# A nanobody against an AsnC family protein

## The starting interface

The starting design is a 126-residue nanobody that rests all three of its CDR loops against a largely helical surface. Its target is an AsnC family protein from Bacillota, possibly a single domain of it.

Target sequence: MAKRPTMKQLQMNDQQQSKQLAKLTQELNDLKAKSTHTDERLKNLERREIITLLQEKNIPGSSKYRYTYEEIAEIVGTSPSTVARIAKEEGISRRTYKVL

Starting nanobody: DVQLVESGGGLVQAGGSLRVSCAASGRTRLLYAMGWFRQAPGKEREFVAAISLILGITYYADSVKGRFTISRDSAKNTVYLQMNSLKPEDTAVYYCAAPRRRRGLTDNNEDDYDYWGQGTQVTVSS

Predicted structure:
Amino acid sequence: MAKRPTMKQLQMNDQQQSKQLAKLTQELNDLKAKSTHTDERLKNLERREIITLLQEKNIPGSSKYRYTYEEIAEIVGTSPSTVARIAKEEGISRRTYKVL
Amino acid sequence: DVQLVESGGGLVQAGGSLRVSCAASGRTRLLYAMGWFRQAPGKEREFVAAISLILGITYYADSVKGRFTISRDSAKNTVYLQMNSLKPEDTAVYYCAAPRRRRGLTDNNEDDYDYWGQGTQVTVSS
């Protein structure tokens, strides 16, 4: 059975809780910064994957691409319009662009 | 619609090496990654290693870094796990797994893996 804390023990417990709160606040700020960096890394990774898949051919030297824009979008977990946009930005677009 | 078949398990002495393989068949055209998990008796299944089939980027659990190497063949239908410096605590059923689609940085979360093999037993004796 736990004894009732004295006033001095309550003051020490409050001081310990304040130090623990400061530590947790710093850890939260570190996690927030890590989360933002992780999002940027994920987007950069996805772009590299899309570029790689866009250039892949059925066989070496072939003019026939291995994957469609829809297949690339499915592999990477994005939209075909994102694949098309990246292809255009990288100068490797396969499509004649149309409005809608 | 994807089948995964592990092979290469067996009995090996501590300090030894073993290579397990996972062959993927069926609708493998759109696979993003393949990986290995393991489950020792009475324990939960844990992540071991994974490889991106697009860029070849590898991921490892801390417990196997420097000892295990995951790799793939050029056709991207087979992955290998080379296990060196084996310890008795590496004894487990090793499962090959693959995700159906990307769900973020999916290197160590069992819930991101949709296709599973039947497993191959690896036993490390002292």
């Amino acid at each position: 059975m736990a004894k009732r804390p004295t006033m001095k023990q309550l003051q020490m417990n409050d001081q310990q809780q304040s130090k623990q709160l400061a530590k947790l606040t710093q850890e939260l700020n570190d996690l927030k910064a890590k989360s933002t960096h992780t999002d940027e890394r994920l987007k950069n990774l996805e772009r590299r994957e899309i570029i790689t898949l866009l250039q892949e051919k059925n066989i070496p030297g072939s003019s026939k691409y291995r994957y469609t824009y829809e297949e690339i979008a499915e592999i990477v977990g994005t939209s075909p319009s994102t694949v098309a946009r990246i292809a255009k930005e990288e100068g490797i677009s396969r499509r004649t662009y149309k409005v809608l | 619609d994807v089948q995964l078949v592990e092979s290469g398990g067996g009995l090996v002495q501590a300090g030894g090496s073993l290579r397990v393989s996972c062959a993927a068949s069926g609708r493998t055209r759109l696979l993003y990654a393949m990986g290995w998990f393991r489950q020792a008796p009475g324990k939960e299944r844990e992540f071991v290693a994974a490889i991106s089939l697009i860029l070849g980027i590898t991921y490892y659990a801390d417990s196997v870094k420097g000892r295990f190497t995951i790799s793939r063949d050029s056709a991207k239908n087979t992955v290998y796990l080379q296990m060196n410096s084996l310890k008795p605590e590496d004894t487990a059923v090793y499962y090959c797994a693959a995700p159906r689609r990307r769900r973020g940085l999916t290197d160590n979360n069992e819930d991101d893996y949709d296709y599973w093999g039947q497993g191959t037993q690896v036993t490390v004796s002292s």

Residues are numbered sequentially along each chain, not by an antibody scheme. All structures and binding effects described here are computed predictions, not experimental measurements.

In CDR1, R29 reaches the target's R66–Y67 loop and helical E71. Beside it, L30 lies against the target's E71, E74 and I75, and Y32 also meets I75. In CDR2, I54 and L55 cover the target helix running from R48 to L53. From CDR3, R102 bridges to the target's E49 and V76, while L105 rests on its L42. The binder's framework residue K76 forms a salt bridge with the target's E56.

Each variant is made from, and compared with, the best design so far, called the template.

## The three loops against the target's helices

With I to Y at position 54, in CDR2, the binder is predicted to show a large loss in affinity relative to the template. The isoleucine nestles among the target's E49, T52, L53 and I75, whereas the tyrosine variant cannot be placed reliably on the target. A long, rigid ring is probably too much for a space that suits a compact aliphatic group.

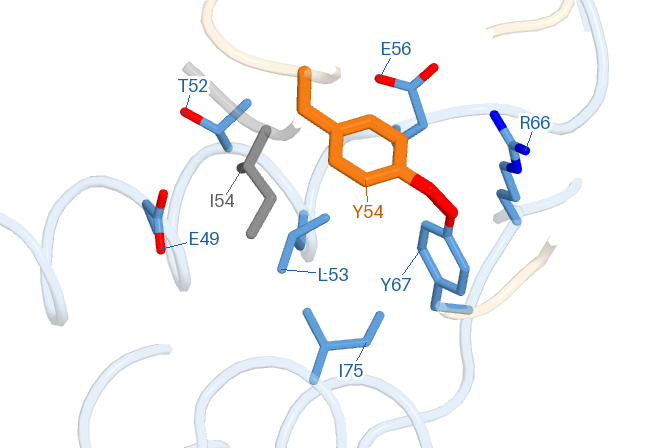
I to Y at position 54 near the target's E49, T52, L53 and I75, with the old side chain gray, the new one orange and target residues blue. Throughout, dashed lines are the polar contacts of just the one model drawn; a bond that most other predictions lack is treated as absent in the text.

Carrying Y to T at position 32, in CDR1, the binder is expected to be impaired in binding. Threonine still touches the target's I75, but the binder's R29 and L30 no longer pack against E71, and its I54 parts from I75. The ring may therefore help seat the neighboring side chains.

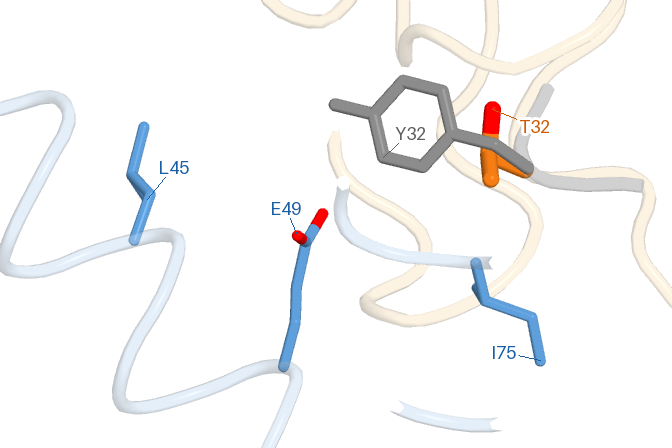
Y to T at position 32, with the target's L45, E49 and I75.

For R to M at position 102, in CDR3, the predicted effect on binding is strongly unfavorable. Arginine forms a salt bridge with the target's E49, hydrogen bonds to the backbone of V76 and lies against that valine. The methionine variant has no well-defined bound position. Methionine is also long and flexible, so the missing charge and hydrogen bond donors are the likely cause.

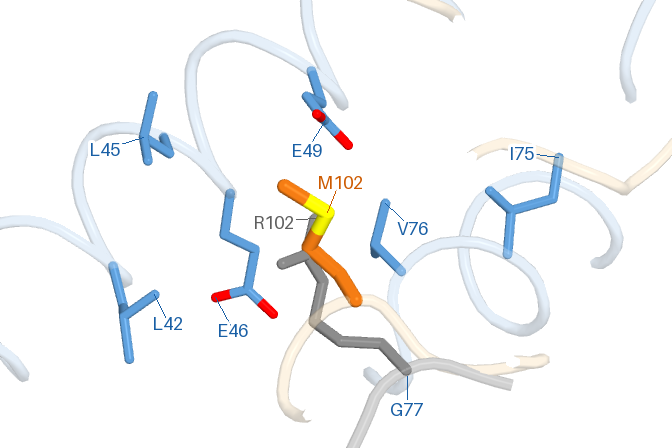
R to M at position 102, with the target's E49, I75, V76 and G77.

## CDR1 and CDR3 at the target's glutamates

After R to D at position 29, in CDR1, predicted affinity falls far below the template's. The arginine pairs with the target's E71, hydrogen bonds to the backbone of R66, and meets Y67 through both packing and a backbone hydrogen bond. With aspartate, no dependable complex emerges. The change shortens the side chain and would set a negative charge near E71, plausibly turning attraction into repulsion.

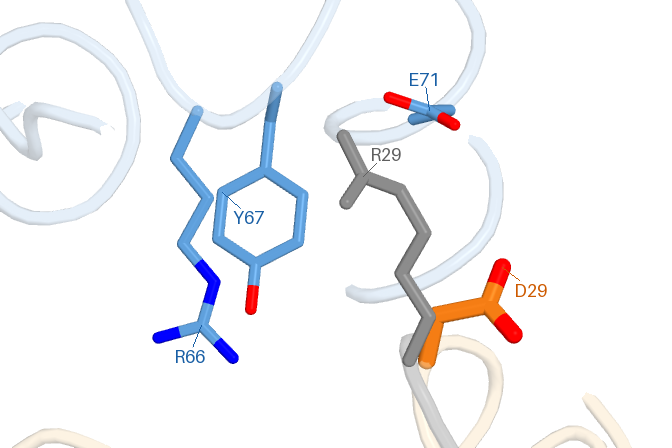
R to D at position 29, with the variant laid onto the earlier design's pose beside the target's R66, Y67 and E71.

A binder carrying R to Y at position 102 is modelled as greatly impaired in binding, and its placement on the target is uncertain. Tyrosine can donate a hydrogen bond, but it cannot replace arginine's salt bridge to the target's E49. Polarity alone appears insufficient here.

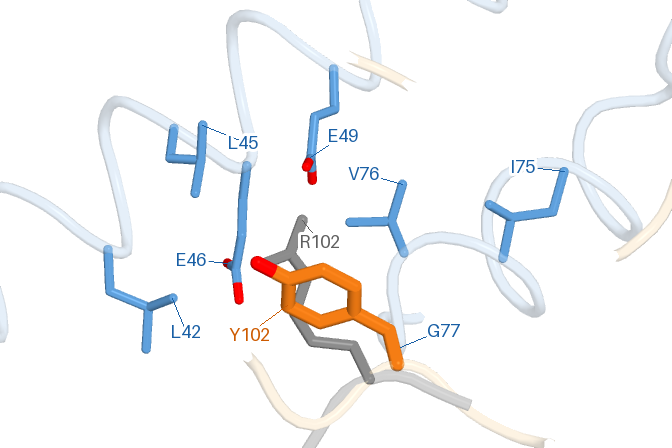
R to Y at position 102, with the variant laid onto the earlier design's pose near the target's E49 and V76.

The computed verdict on R to N at position 29 is strongly unfavorable, and the variant settles into no clear binding mode. Asparagine is neutral and should not repel the target's E71. Avoiding repulsion thus seems not to be enough: the position probably needs arginine's positive charge, its reach, or both.

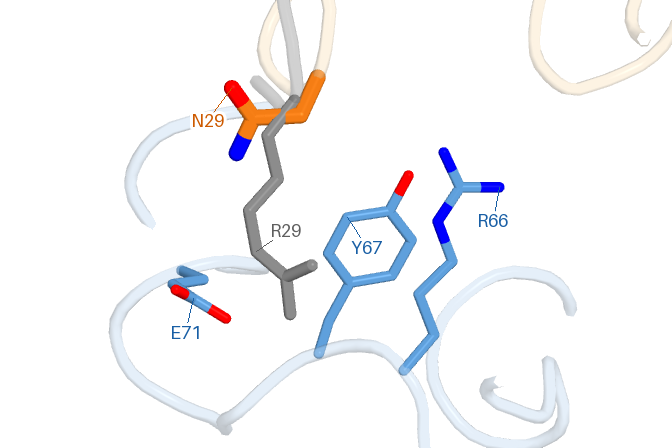
R to N at position 29, with the target's R66, Y67 and E71.

After R to E at position 29, the binder is expected to lose much of the template's affinity, again without a reliable bound arrangement. Glutamate is longer than aspartate and could in principle pair with the target's R66. However, it gives up the salt bridge to E71 and cannot donate a side-chain hydrogen bond to the R66 backbone, which probably matters more.

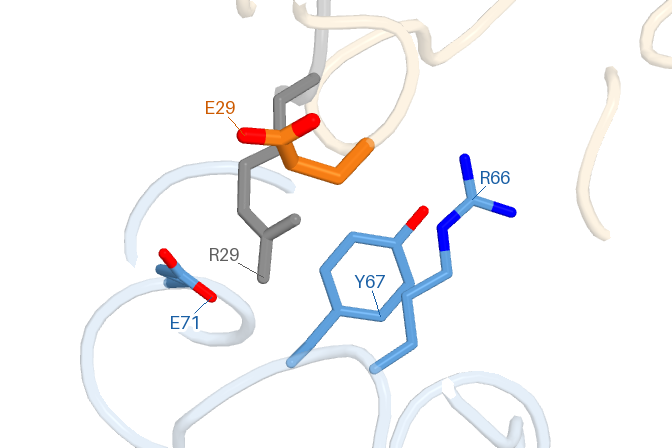
R to E at position 29, with the target's R66, Y67 and E71.

Carrying R to K at position 29, the binder is predicted to be improved in binding. Lysine keeps the salt bridge to the target's E71, the hydrogen bonds to R66 and Y67, and the packing against Y67 and E71. Arginine held its charge close to that of R66, whereas lysine packs against R66 without that close approach. The smaller charged group seems to retain the attraction while easing the repulsion. This variant becomes the template.

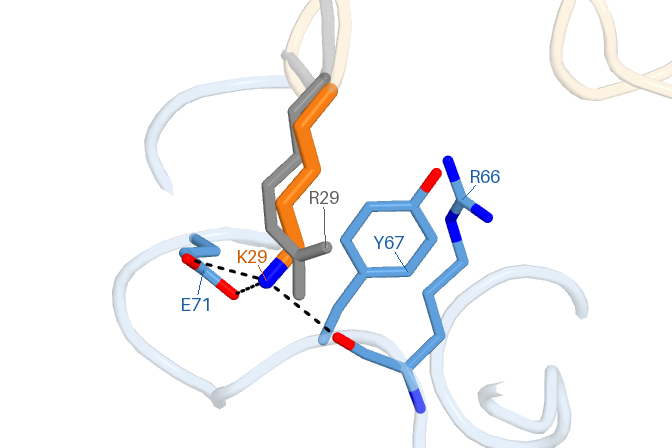
R to K at position 29, with the target's R66, Y67 and E71.

For K to P at position 29, the prediction is strongly unfavorable, and the complex is no longer well defined. Proline lacks the charge and reach that lysine brings to the target's E71 and R66. It also has no backbone NH and restricts the loop's shape, either of which could disturb the backbone hydrogen bond to the target's Y67.

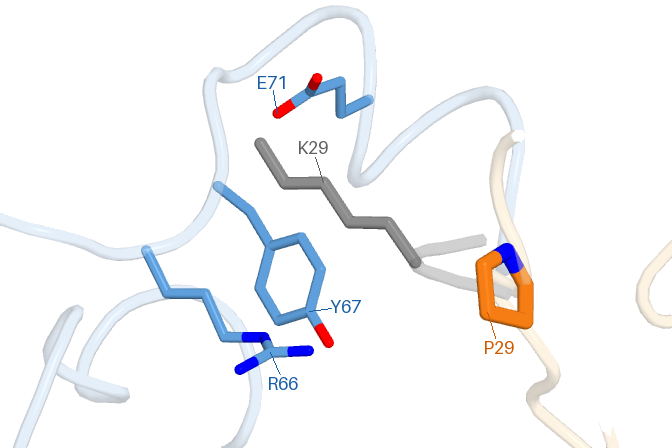
K to P at position 29, with the variant laid onto the earlier design's pose beside the target's R66, Y67 and E71.

## CDR3 and the surface around the target's I75

After D to F at position 107, in CDR3, predicted affinity is about level with the template's. Neither side chain makes lasting contact with the target, which likely explains why so drastic a change in chemistry has so little effect. The template keeps D107.

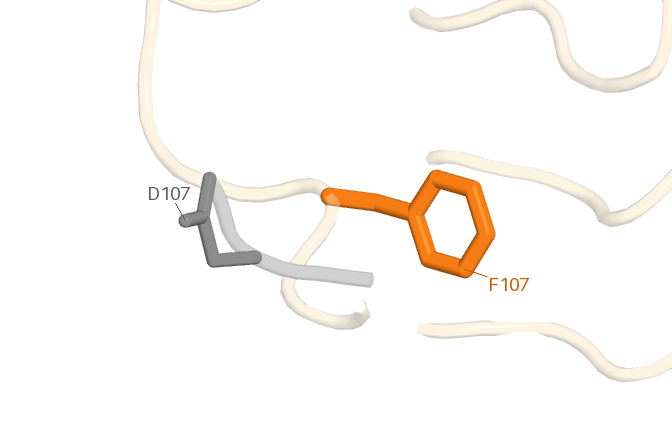
D to F at position 107, with no target residue close enough to be drawn.

With Y to F at position 32, the binder is modelled as improved in binding. Both rings lie against the target's I75, so the contacts do not explain the gain. One possibility is that removing the hydroxyl spares a polar group from a nonpolar setting while preserving the ring's shape. F32 joins K29 in the template.

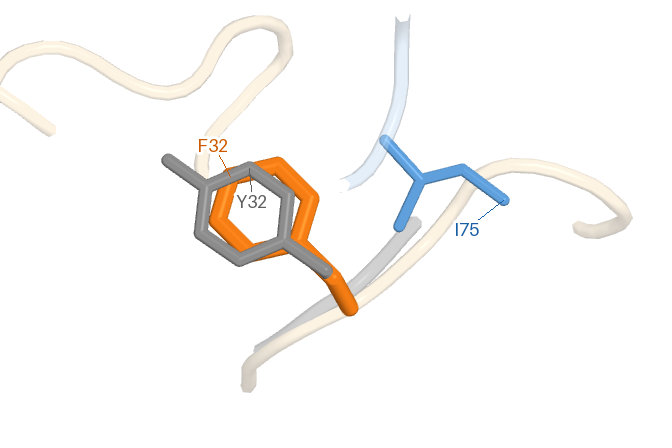
Y to F at position 32, with the target's I75.

The computed effect of N to A at position 108, in CDR3, is essentially neutral. Like the binder's neighboring position 107, this one has no persistent contact with the target before or after the change. The amide appears to add little to binding, and the template retains N108.

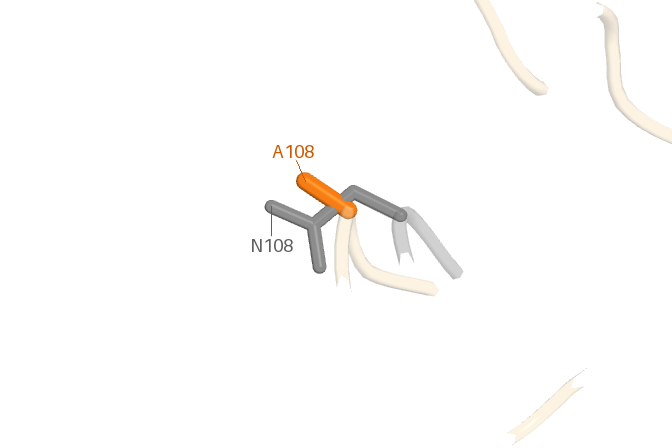
N to A at position 108, with no target residue close enough to be drawn.

After L to V at position 105, also in CDR3, the binder is predicted to suffer a large loss in affinity. Leucine reaches the target's L42, but the shorter valine makes no stable contact. The binder's R102 gains a hydrogen bond to the backbone of the target's V76, which evidently does not compensate. Position 105 seems to need length as well as hydrophobicity.

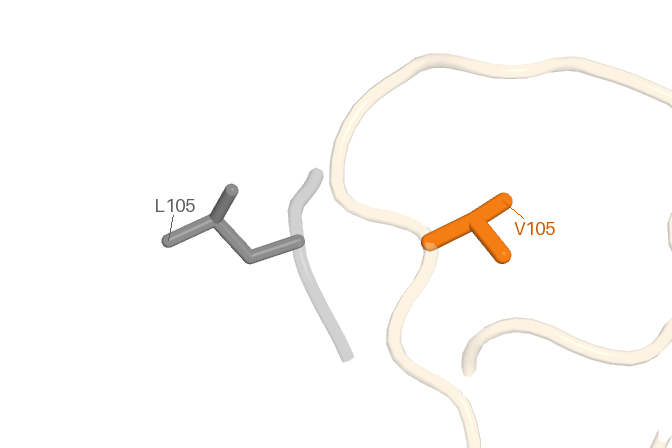
L to V at position 105, with the old binder laid onto the new pose and no target residue close enough to be drawn.

Carrying R to Y at position 102, now alongside K29 and F32, the binder is expected to be severely impaired in binding. In this template, arginine pairs with the target's E49, hydrogen bonds to the backbone of I75 and lies against V76 and G77. Tyrosine keeps only the packing against V76, suggesting that nonpolar contact cannot stand in for the lost polar interactions.

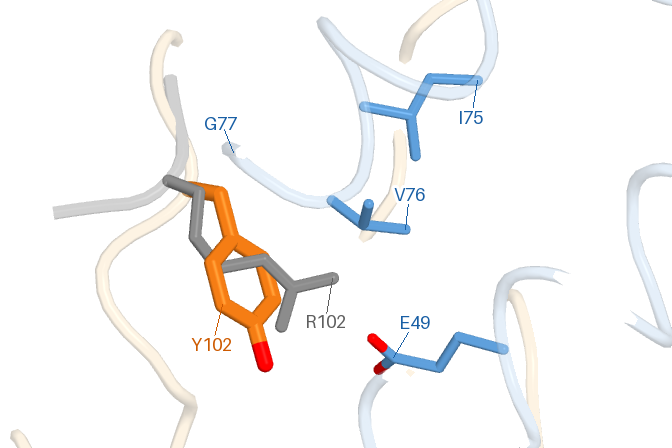
R to Y at position 102, with the target's E49, I75, V76 and G77.

## Around the target's E49 and I75

For L to W at position 55, in CDR2, the predicted effect is strongly unfavorable. Leucine lies against the target's R48 and E49, charged residues whose side-chain stems offer some nonpolar surface. The tryptophan variant finds no convincing placement, perhaps because its broad ring system cannot fit against the helix without displacing the loop.

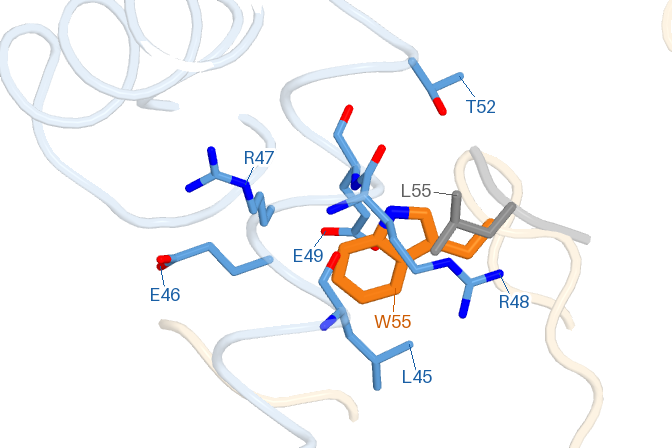
L to W at position 55, with the variant laid onto the earlier design's pose near the target's R48, E49 and T52.

After F to M at position 32, computed affinity drops far below the template's. Methionine still touches the target's I75, but the binder's R102 loses its hydrogen bond to the I75 backbone and its contact with the target's G77. As with threonine, the contacts lost belong to other residues, supporting the idea that a rigid ring here organizes the surrounding interface.

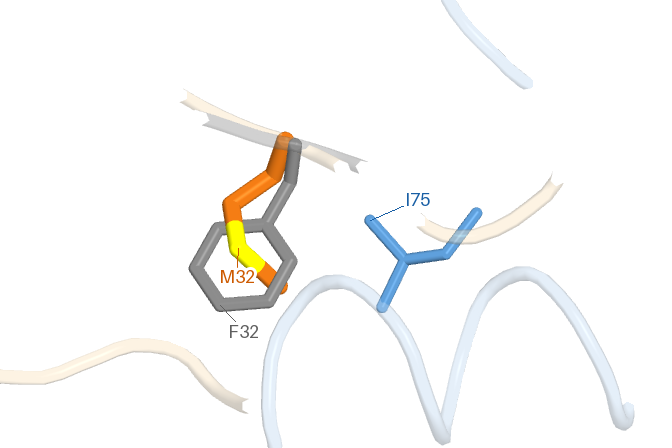
F to M at position 32, with the target's I75.

With R to W at position 102, the binder is predicted to be greatly impaired in binding, and no trustworthy complex results. Tryptophan offers bulk and a hydrogen bond donor but, like methionine and tyrosine, no positive charge for the target's E49. That shared deficit is the simplest explanation for all three.

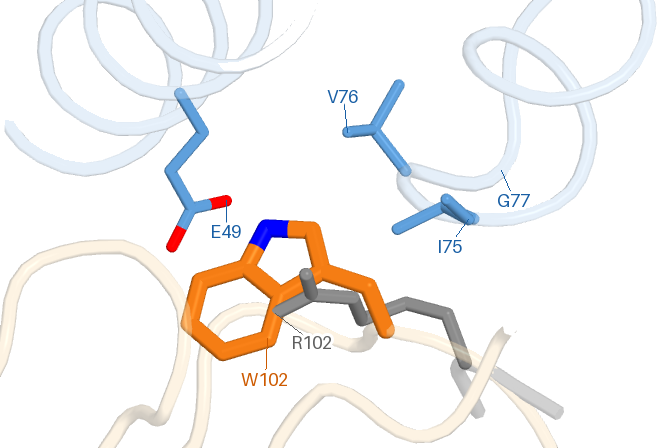
R to W at position 102, with the target's E49, I75, V76 and G77.

For S to N at position 52, in CDR2, the predicted effect on binding is favorable. Serine only grazes the target's E49, whereas the longer asparagine forms a hydrogen bond with it. The amide probably supplies the reach to engage a glutamate already paired with the binder's R102. N52 is carried forward.

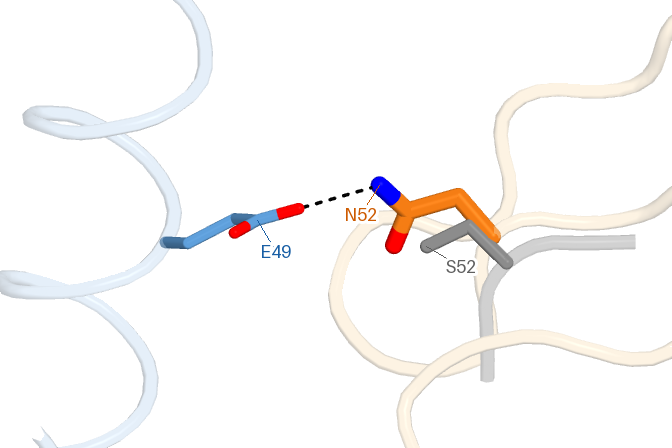
S to N at position 52, with the target's E49.

## What this target wants from a binder

The best design overall combines R to K at position 29, Y to F at position 32 and S to N at position 52. Its modelled interface is well defined, and it is predicted to bind far better than the starting design.

Final nanobody: DVQLVESGGGLVQAGGSLRVSCAASGRTKLLFAMGWFRQAPGKEREFVAAINLILGITYYADSVKGRFTISRDSAKNTVYLQMNSLKPEDTAVYYCAAPRRRRGLTDNNEDDYDYWGQGTQVTVSS

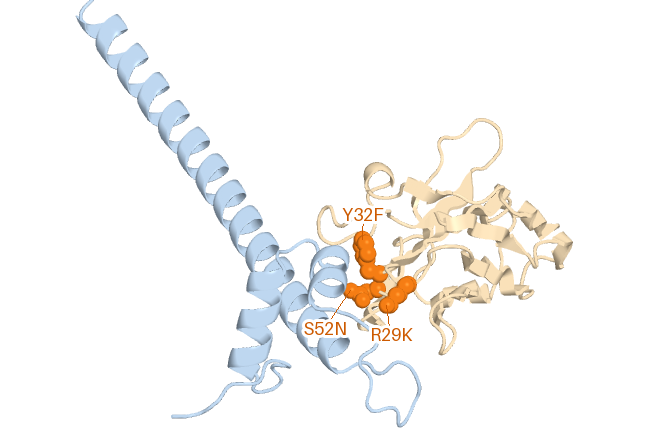
The whole final complex, with the target pale blue, the binder pale orange and the side chains that differ from the start as orange spheres.

The predictions favor long, positively charged side chains facing two of the target's glutamates. At binder position 29, lysine serves E71 better than arginine, apparently because it sits more easily beside the target's R66. At position 102, arginine pairs with the target's E49 while hydrogen bonding to the backbone at I75, and asparagine at position 52 gives E49 a further partner.

Around these polar contacts, the predictions favor closely fitted hydrophobic groups: an aromatic ring at position 32, preferably phenylalanine, against the target's I75; isoleucine at 54 and leucine at 55 along the helix bearing E49; and leucine at 105 to reach the target's L42. The binder's L30 and K76 also contact the target but are untested, while positions 107 and 108 lie off the interface and offer no predicted gain from the changes tried.

The changes to avoid, on these predictions, are removing the positive charge at 29 or 102, giving up the ring at 32, placing bulky aromatics at 54 or 55, and shortening the side chain at 105.